# Designing an antibody against the mouse prothrombin kringle domain

How does an antibody grip a surface where acidic side chains, lysines and aromatic rings lie side by side? Charged groups need partners to make up for the water they lose, while rings suit close nonpolar packing. This site on the kringle domain of mouse prothrombin poses both problems at once. All structures and outcomes here are computed predictions, and experiments might show something different.

Target sequence: CLTERGRLYQGNLAVTTLGSPCLPWNSLPAKTLSKYQDFDPEVKLVENFCRNPDWDEEGAWCYVAGQPGDFEYCNLNY

Starting antibody Fv: VH: QVQLQESGPGLVKPSETLSLTCTVSGFPVEYIYWHWVRQAPGKGLEWLGVILYSGNTQYNTPFTSRLTISVDTSKNQFSLKLSSVTAADTAVYYCARGIIKKKFHWGQGTLVTVSS VL: EIVLTQSPDFQSVTPKEKVTITCRASQSVERDLHWYQQKPDQSPKLLIKHARTLQSGIPSRFSGSGSGTDFTLTINSLEAEDAATYYCQQTDTIPVTFGQGTKLEIK

The predicted pose of the binder on its target:
Amino acid sequence: CLTERGRLYQGNLAVTTLGSPCLPWNSLPAKTLSKYQDFDPEVKLVENFCRNPDWDEEGAWCYVAGQPGDFEYCNLNY
Amino acid sequence: QVQLQESGPGLVKPSETLSLTCTVSGFPVEYIYWHWVRQAPGKGLEWLGVILYSGNTQYNTPFTSRLTISVDTSKNQFSLKLSSVTAADTAVYYCARGIIKKKFHWGQGTLVTVSS
Amino acid sequence: EIVLTQSPDFQSVTPKEKVTITCRASQSVERDLHWYQQKPDQSPKLLIKHARTLQSGIPSRFSGSGSGTDFTLTINSLEAEDAATYYCQQTDTIPVTFGQGTKLEIK
């Protein structure tokens, strides 16, 4: 396991392992946006790129279309 | 891998202060959220409070006058003090790491008995 | 504060039967709802994270469903080792809260 689980990733991958497009971080409902205050502030949430702002053990992720709060993990090997 | 271990006296007298320490390994204590949870014998889980790296705390309402949570970054530890204890404070106390959207990483738990 | 209400509080069950436990949140917690199993004298053990995702190492007979306010933990074909108390937990909003617990016993 990577100790950071993709925390340092700052690339432009914007699609999940399942093929879903990532939603822009700034486009989400107010309730979801309010959770960002509790994320690691060193992780910049840029456009719709996969990020790991909460030190998720499964690695970088993004929000996806679906039910409120739906998210999917990203494959950072690209 | 993050590991958390509670330590402190297993027996505390009524009216005194319960004091516990959680030693964290595998992750710096100065980041994210650190929680205390307890479970009285035969009862459910009760969240006590949290401290952030900034030193800000939020306590469950029944405990606001008696509970103090603090962090010691030099030892990579965070601590709980619960004043004026009674038998109702007898419980297994757990420390935990967690942030919003995330499951907790739990410690092993330590039983504290409040008795004369 | 977000109140989590589990149902039932207690259930006596026969091995190999399907068991369903529910957790209702007083307001939306999105997918930030987790299920734990706890056996006597042990720390809670994570079964299902983010409402529906099976934690690594947990048998596939366990599954979770739901989003928002209504959540379900299902045990398909109960085994004797599944006798335990089950808790839901929300981490959407501080203060973090737990359901009151559901105790399963084997008949």

Numbering runs sequentially along each chain, not by an antibody scheme. Antibody residues carry VH or VL, and the rest belong to the target. Each variant is made from, and compared with, the working design, meaning the best so far.

## CDR-H2 and the patch around Trp55

What happens when VH Tyr53 to Phe removes a hydroxyl from CDR-H2? The modelled interaction gets stronger, and this variant becomes the working design. The tyrosine only grazes Pro41, whereas the phenylalanine lies against Phe39, Asp40 and Trp55. A ring with no hydroxyl to satisfy probably settles more easily into this partly aromatic patch. The antibody also shifts, so that VH Arg97 gains a hydrogen bond to the Trp55 backbone while VH Lys101 leaves Asp54 and Trp61.

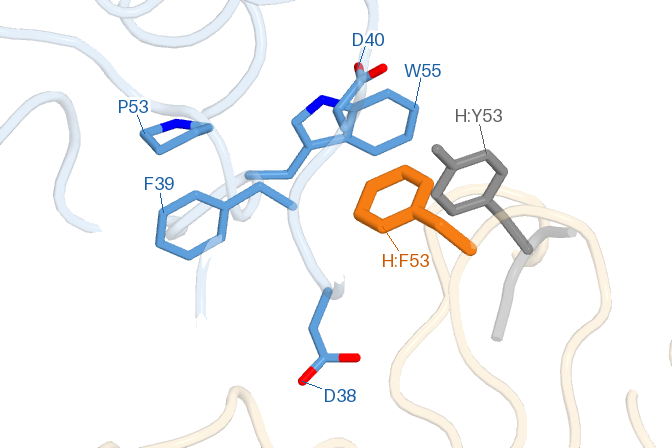
VH Tyr53 to Phe, with the old binder laid onto the new pose, shows the old side chain in gray, the new in orange and target residues including Phe39, Asp40 and Trp55 in blue. Only one of the repeated predictions is pictured each time, with dashes for its possible hydrogen bonds; the discussion ignores those that don't recur across predictions.

## CDR-H3 and the neighbouring loops

How does the design respond to VH Lys101 to Arg together with VL Glu30 to Phe, VL Asp32 to Tyr and VL Ile94 to Tyr? The modelled interaction probably gets weaker, so the working design stays. In a shifted pose, the arginine bonds to the Pro68 backbone, and VL Tyr32 reaches Asp70 and Phe71. However, VL position 30 loses its salt bridge to Lys31, VL His50 leaves Phe71, and VL Tyr94 finds no lasting partner. No single substitution can be blamed.

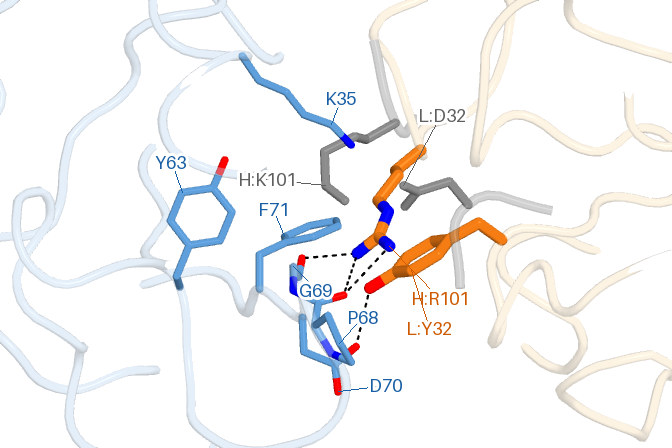
VH Lys101 to Arg and VL Asp32 to Tyr are shown with Lys35, Pro68, Asp70 and Phe71.

What about VH Ile99 to Trp, VH Lys102 to Ile, VL Ser28 to His and VL Lys49 to Asp? This variant is expected to be a slightly weaker binder and is set aside. Replacing the lysines removes their salt bridges to Asp54, Asp56 and Glu58, and the tryptophan loses the packing that VH Ile99 has against those aspartates. VL His28 keeps the backbone hydrogen bond to Lys31. VH Lys101 picks up Asp54, which may soften the loss.

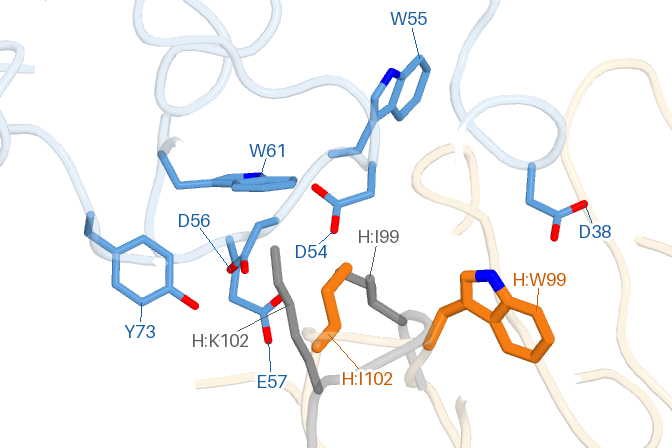
VH Lys102 to Ile and VH Ile99 to Trp appear beside Asp38, Asp54 and Asp56.

What does VH Lys101 to Arg do alone? It makes the modelled interaction weaker, and the lysine stays. Both side chains rest against Lys35, but the arginine brings its positive charge close to that of the target lysine. Meanwhile, VH Phe53 loses Phe39 and Trp55. These costs seem to outweigh the arginine's new hydrogen bonds to Tyr63 and the Gly69 backbone.

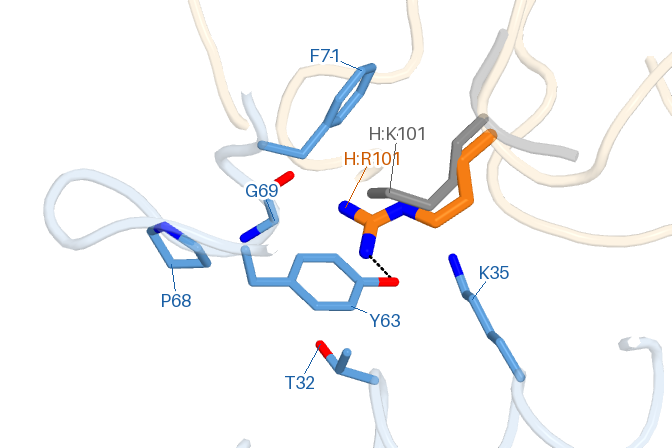
VH Lys101 to Arg is drawn with Lys35, Tyr63 and Gly69.

Where do VH Phe53 to Tyr, VH Gln58 to Lys, VL Glu30 to Tyr and VL Arg52 to Lys lead? The modelled interaction gets far weaker, and none is kept. As the pose moves, VH position 53 trades its aromatic patch for Pro41, and VL position 30 keeps Pro68 but loses its salt bridge to Lys31. The other two positions make no consistent contact before or after, so the first pair are the likelier causes.

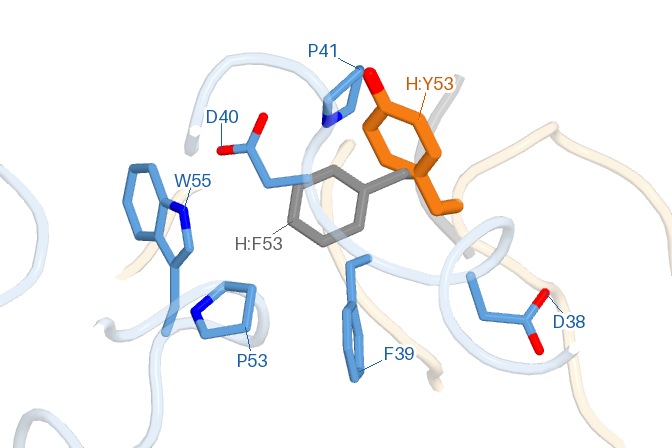
VH Phe53 to Tyr is shown near Phe39, Pro41 and Trp55.

What if VH Ile99 to Pro accompanies VH Lys101 to Arg, VL Glu30 to Phe and VL Asp32 to Tyr? The result is expected to be a stronger binder, and all four substitutions enter the working design. VL Phe30 lies against Lys31 and Pro68, replacing a salt bridge with packing. Where the aspartate had no stable partner, VL Tyr32 bonds to the Gly69 backbone and meets Phe71. VH Arg101 hydrogen-bonds to Thr32, and VH Pro99 retains contact with Asp54.

Three of these substitutions also appear in the earlier, probably weaker combination. Proline restricts the backbone and may shape CDR-H3 to suit them, but this variant also lacks VL Tyr94, so the credit belongs to the set.

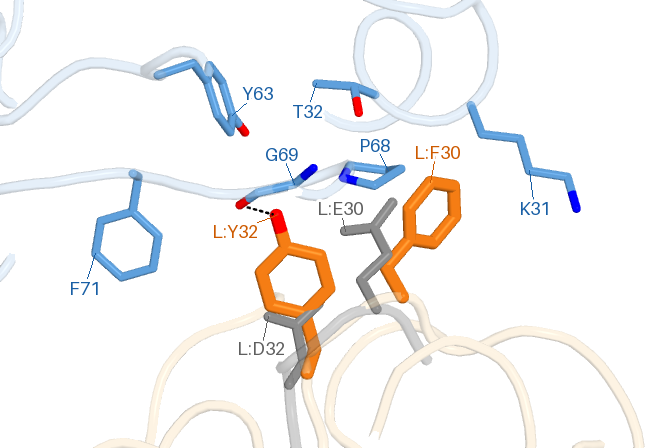
VL Glu30 to Phe and VL Asp32 to Tyr appear with Lys31, Pro68, Gly69 and Phe71.

How do VH Gly26 to Asp, VH Phe53 to Val, VH Arg101 to Phe and VL Asp92 to Glu fare? Together they weaken the modelled interaction and are dropped. VH Phe101 gives up the Thr32 hydrogen bond to nestle among Phe39, Trp61, Tyr63 and Phe71, and VL Glu92 pairs with Lys31 and Lys35. VH position 26 remains peripheral. The smaller VH Val53 misses Trp55, however, and VL Tyr32 loses Phe71. Attractive new contacts need not repay those surrendered.

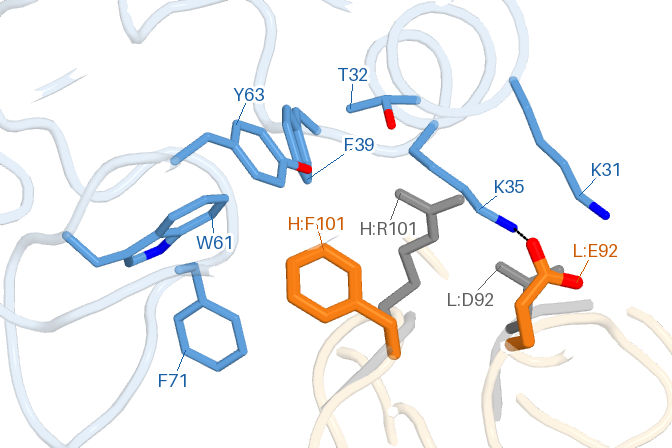
VH Arg101 to Phe and VL Asp92 to Glu are drawn with Lys31, Lys35, Trp61 and Tyr63.

## The acidic loop around Asp56

What follows from VH Ile100 to Ser, VH Lys102 to Tyr, VL Phe30 to Ala and VL His50 to Glu? A far weaker binder is expected, so the working design stands. The tyrosine hydrogen-bonds to Asp56 and the Glu57 backbone, but being neutral it cannot reproduce the lysine's salt bridges to Asp54 and Asp56. The small serine and alanine only brush Asp38 and Pro68, respectively. VL Glu50 still touches Phe71, though the overall pose changes.

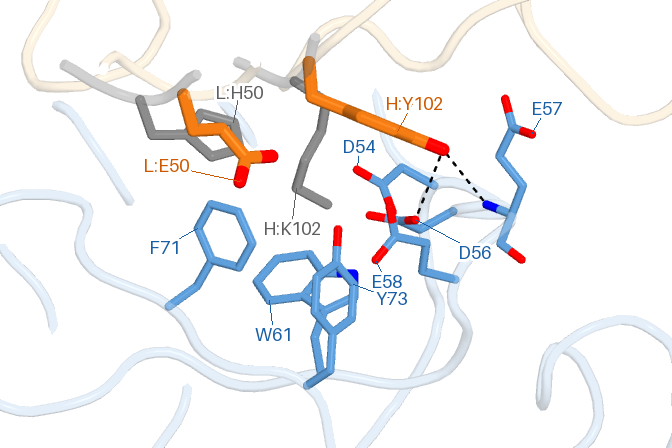
VH Lys102 to Tyr and VL His50 to Glu are shown with Asp54, Asp56, Glu57 and Phe71.

And VH Lys102 to Val by itself? The modelled interaction becomes far weaker, and the lysine is retained. Valine is short and uncharged, forms neither salt bridge and hardly reaches Phe71. VH Arg101 moves to Asp54, leaving Thr32 and Lys35. This isolated substitution suggests that the acidic loop favors both length and positive charge at VH position 102.

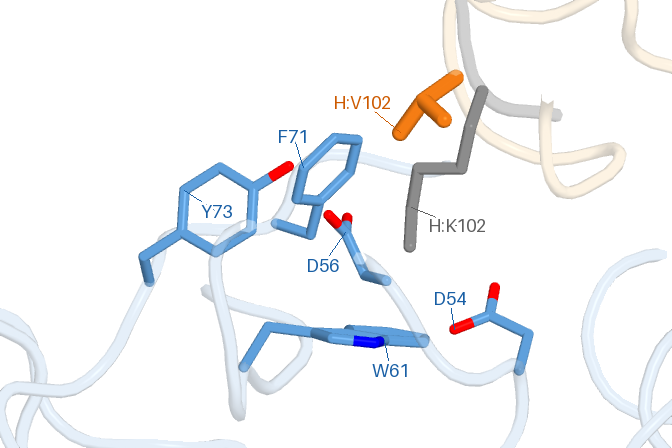
VH Lys102 to Val appears beside Asp54, Asp56, Phe71 and Tyr73.

## The stretch from Lys35 to Pro41

What does VH Phe53 to Tyr do alone in the present design? The variant is expected to be a far weaker binder and is discarded. The ring again leaves Phe39, Asp40 and Trp55 for Pro41, and the hydrogen bonds from VH Arg101 to Thr32 and VL Tyr32 to Gly69 disappear. One hydroxyl apparently disturbs the fit across both chains.

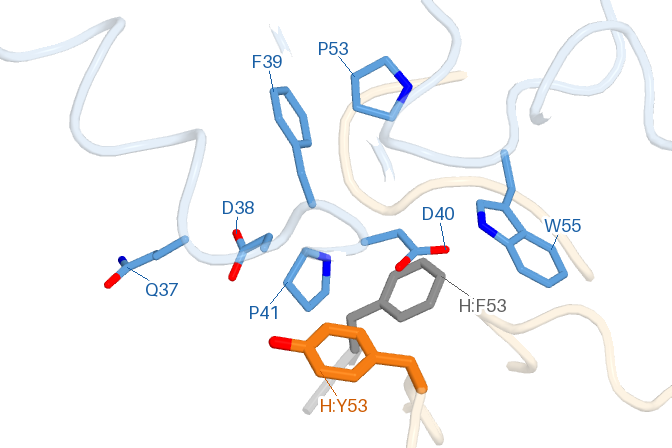
VH Phe53 to Tyr is drawn with Phe39, Asp40, Pro41 and Trp55.

How does the interface take VH Arg101 to Tyr? The modelled interaction gets much weaker, so arginine remains. The tyrosine contacts Lys35 and Phe39 and hydrogen-bonds to Asp38, but the Thr32 bond goes, and VH Ile100 loses Asp38. Removing a positive charge near so many acidic groups may matter, although the contacts alone do not explain so large a drop.

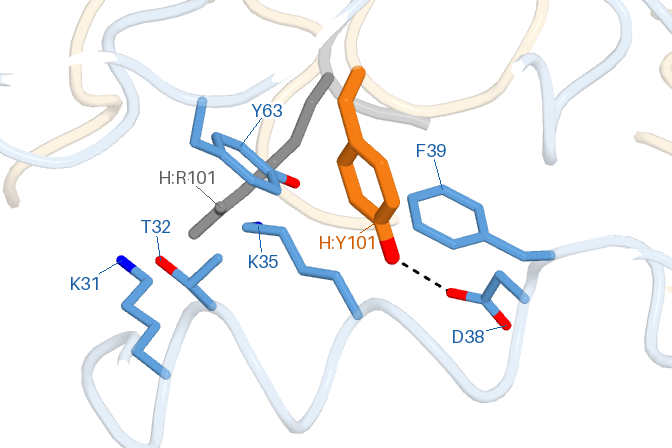
VH Arg101 to Tyr is shown with Thr32, Lys35, Asp38 and Phe39.

What comes of combining VH Phe53 to Tyr, VH Pro99 to Ile, VH Arg101 to Leu and VH Lys103 to Pro? This too is expected to be a far weaker binder, and nothing carries forward. VH Tyr53 finds a hydrogen bond to Asp40 but still misses Phe39 and Trp55. The leucine cannot bond to Thr32, and the new proline removes a salt bridge to Glu57. Renewed contact between VH Ile99 and Asp56 evidently does not compensate.

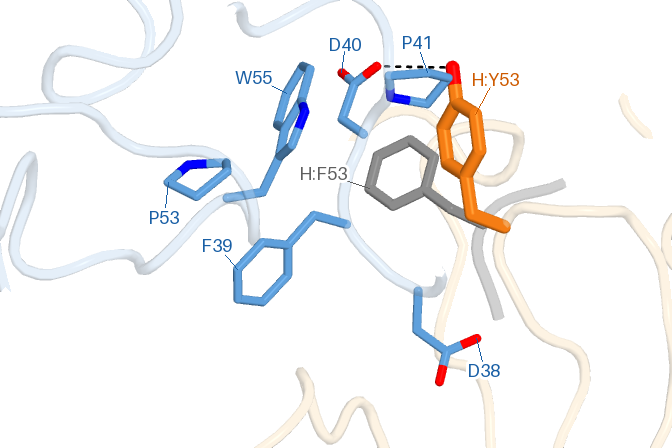
VH Phe53 to Tyr appears among Phe39, Asp40, Pro41 and Trp55.

## The acidic residues on the flanks

Does VL Arg31 to Asn, in CDR-L1, make a difference? The modelled interaction stays about the same, and the working design is unchanged. The salt bridge to Asp70 becomes a hydrogen bond, with added packing against Gly69. A neutral polar group seems adequate here.

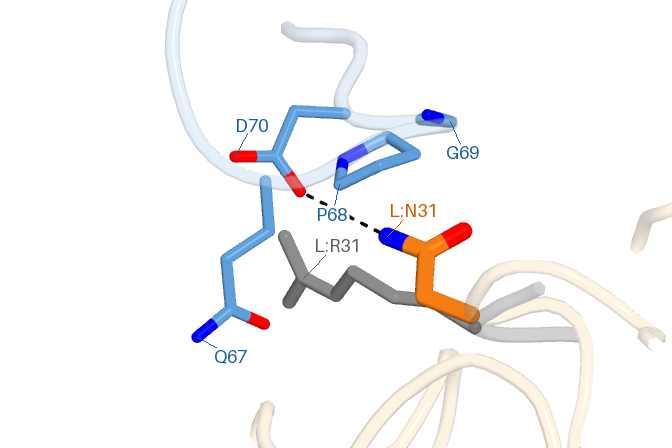
VL Arg31 to Asn is drawn beside Gly69 and Asp70.

What is the effect of VH Gln58 to Tyr, VH Ile100 to Leu, VH Lys103 to Glu and VL Ile94 to Tyr? The modelled interaction gets stronger, and all four are adopted. Unlike the glutamine, VH Tyr58 in CDR-H2 engages Asp38, through both packing and a hydrogen bond. VH Leu52 also meets Asp38, VH Phe53 adds Pro41, and VH Arg101 leaves Thr32 and Lys35 to take over Asp54 from VH Lys102.

VH Leu100 and VL Tyr94 only skim the target, while VH Glu103 loses the Glu57 salt bridge and sits near the like-charged Glu58. The gains around Asp38 may outweigh that cost, but no substitution is tested separately.

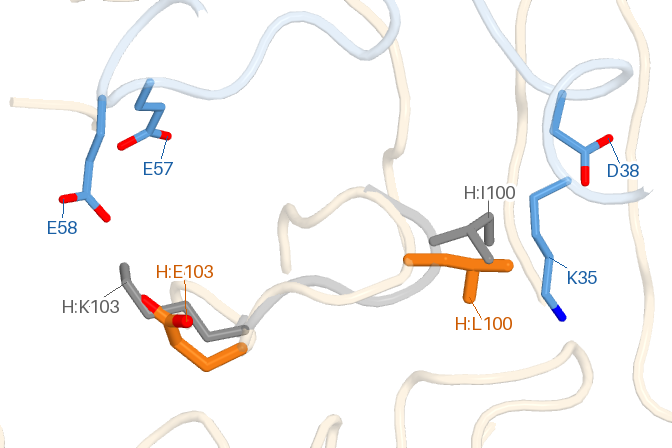
VH Ile100 to Leu and VH Lys103 to Glu are shown with Asp38, Glu57 and Glu58.

## The whole interface

This last variant is the best overall and is expected to be a far stronger binder than the starting antibody. It carries VH Phe53, VH Tyr58, VH Pro99, VH Leu100, VH Arg101 and VH Glu103, along with VL Phe30, VL Tyr32 and VL Tyr94.

Final design: VH: QVQLQESGPGLVKPSETLSLTCTVSGFPVEYIYWHWVRQAPGKGLEWLGVILFSGNTYYNTPFTSRLTISVDTSKNQFSLKLSSVTAADTAVYYCARGPLRKEFHWGQGTLVTVSS VL: EIVLTQSPDFQSVTPKEKVTITCRASQSVFRYLHWYQQKPDQSPKLLIKHARTLQSGIPSRFSGSGSGTDFTLTINSLEAEDAATYYCQQTDTYPVTFGQGTKLEIK

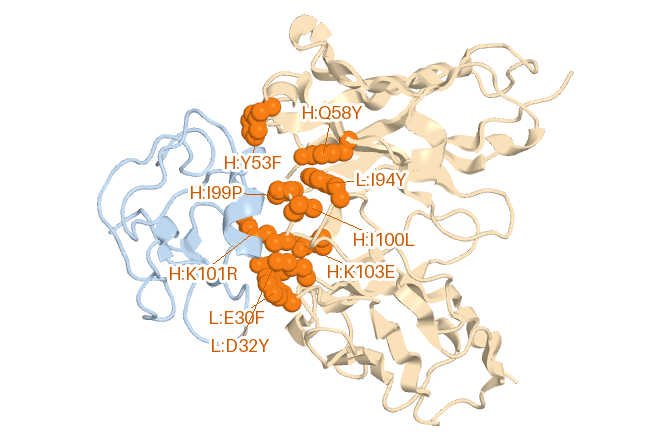
The final complex shows the target in pale blue and the antibody in pale orange, with side chains that differ from the start as orange spheres.

The predictions most clearly favor two features: a phenylalanine at VH position 53 against Phe39 and Trp55, and a long, positive side chain at VH position 102, where lysine finally pairs with Asp56 and Glu58. Arginine at VH position 101 ends up bridging Asp54 and Asp56 beside Trp61 and Phe71, but its value depends on context, since it weakens the modelled interaction when introduced alone.

With support only from combinations, the predictions also favor tyrosine at VH position 58 beside Asp38, proline at VH position 99, and aromatic rings at VL positions 30 and 32 along Pro68, Gly69 and Phe71. VL position 31 accepts either arginine or asparagine.

They argue against tyrosine at VH positions 53 and 101, and against an uncharged residue at VH position 102. New contacts are most promising when they leave both the packing at Trp55 and the charge pairing around Asp56 in place.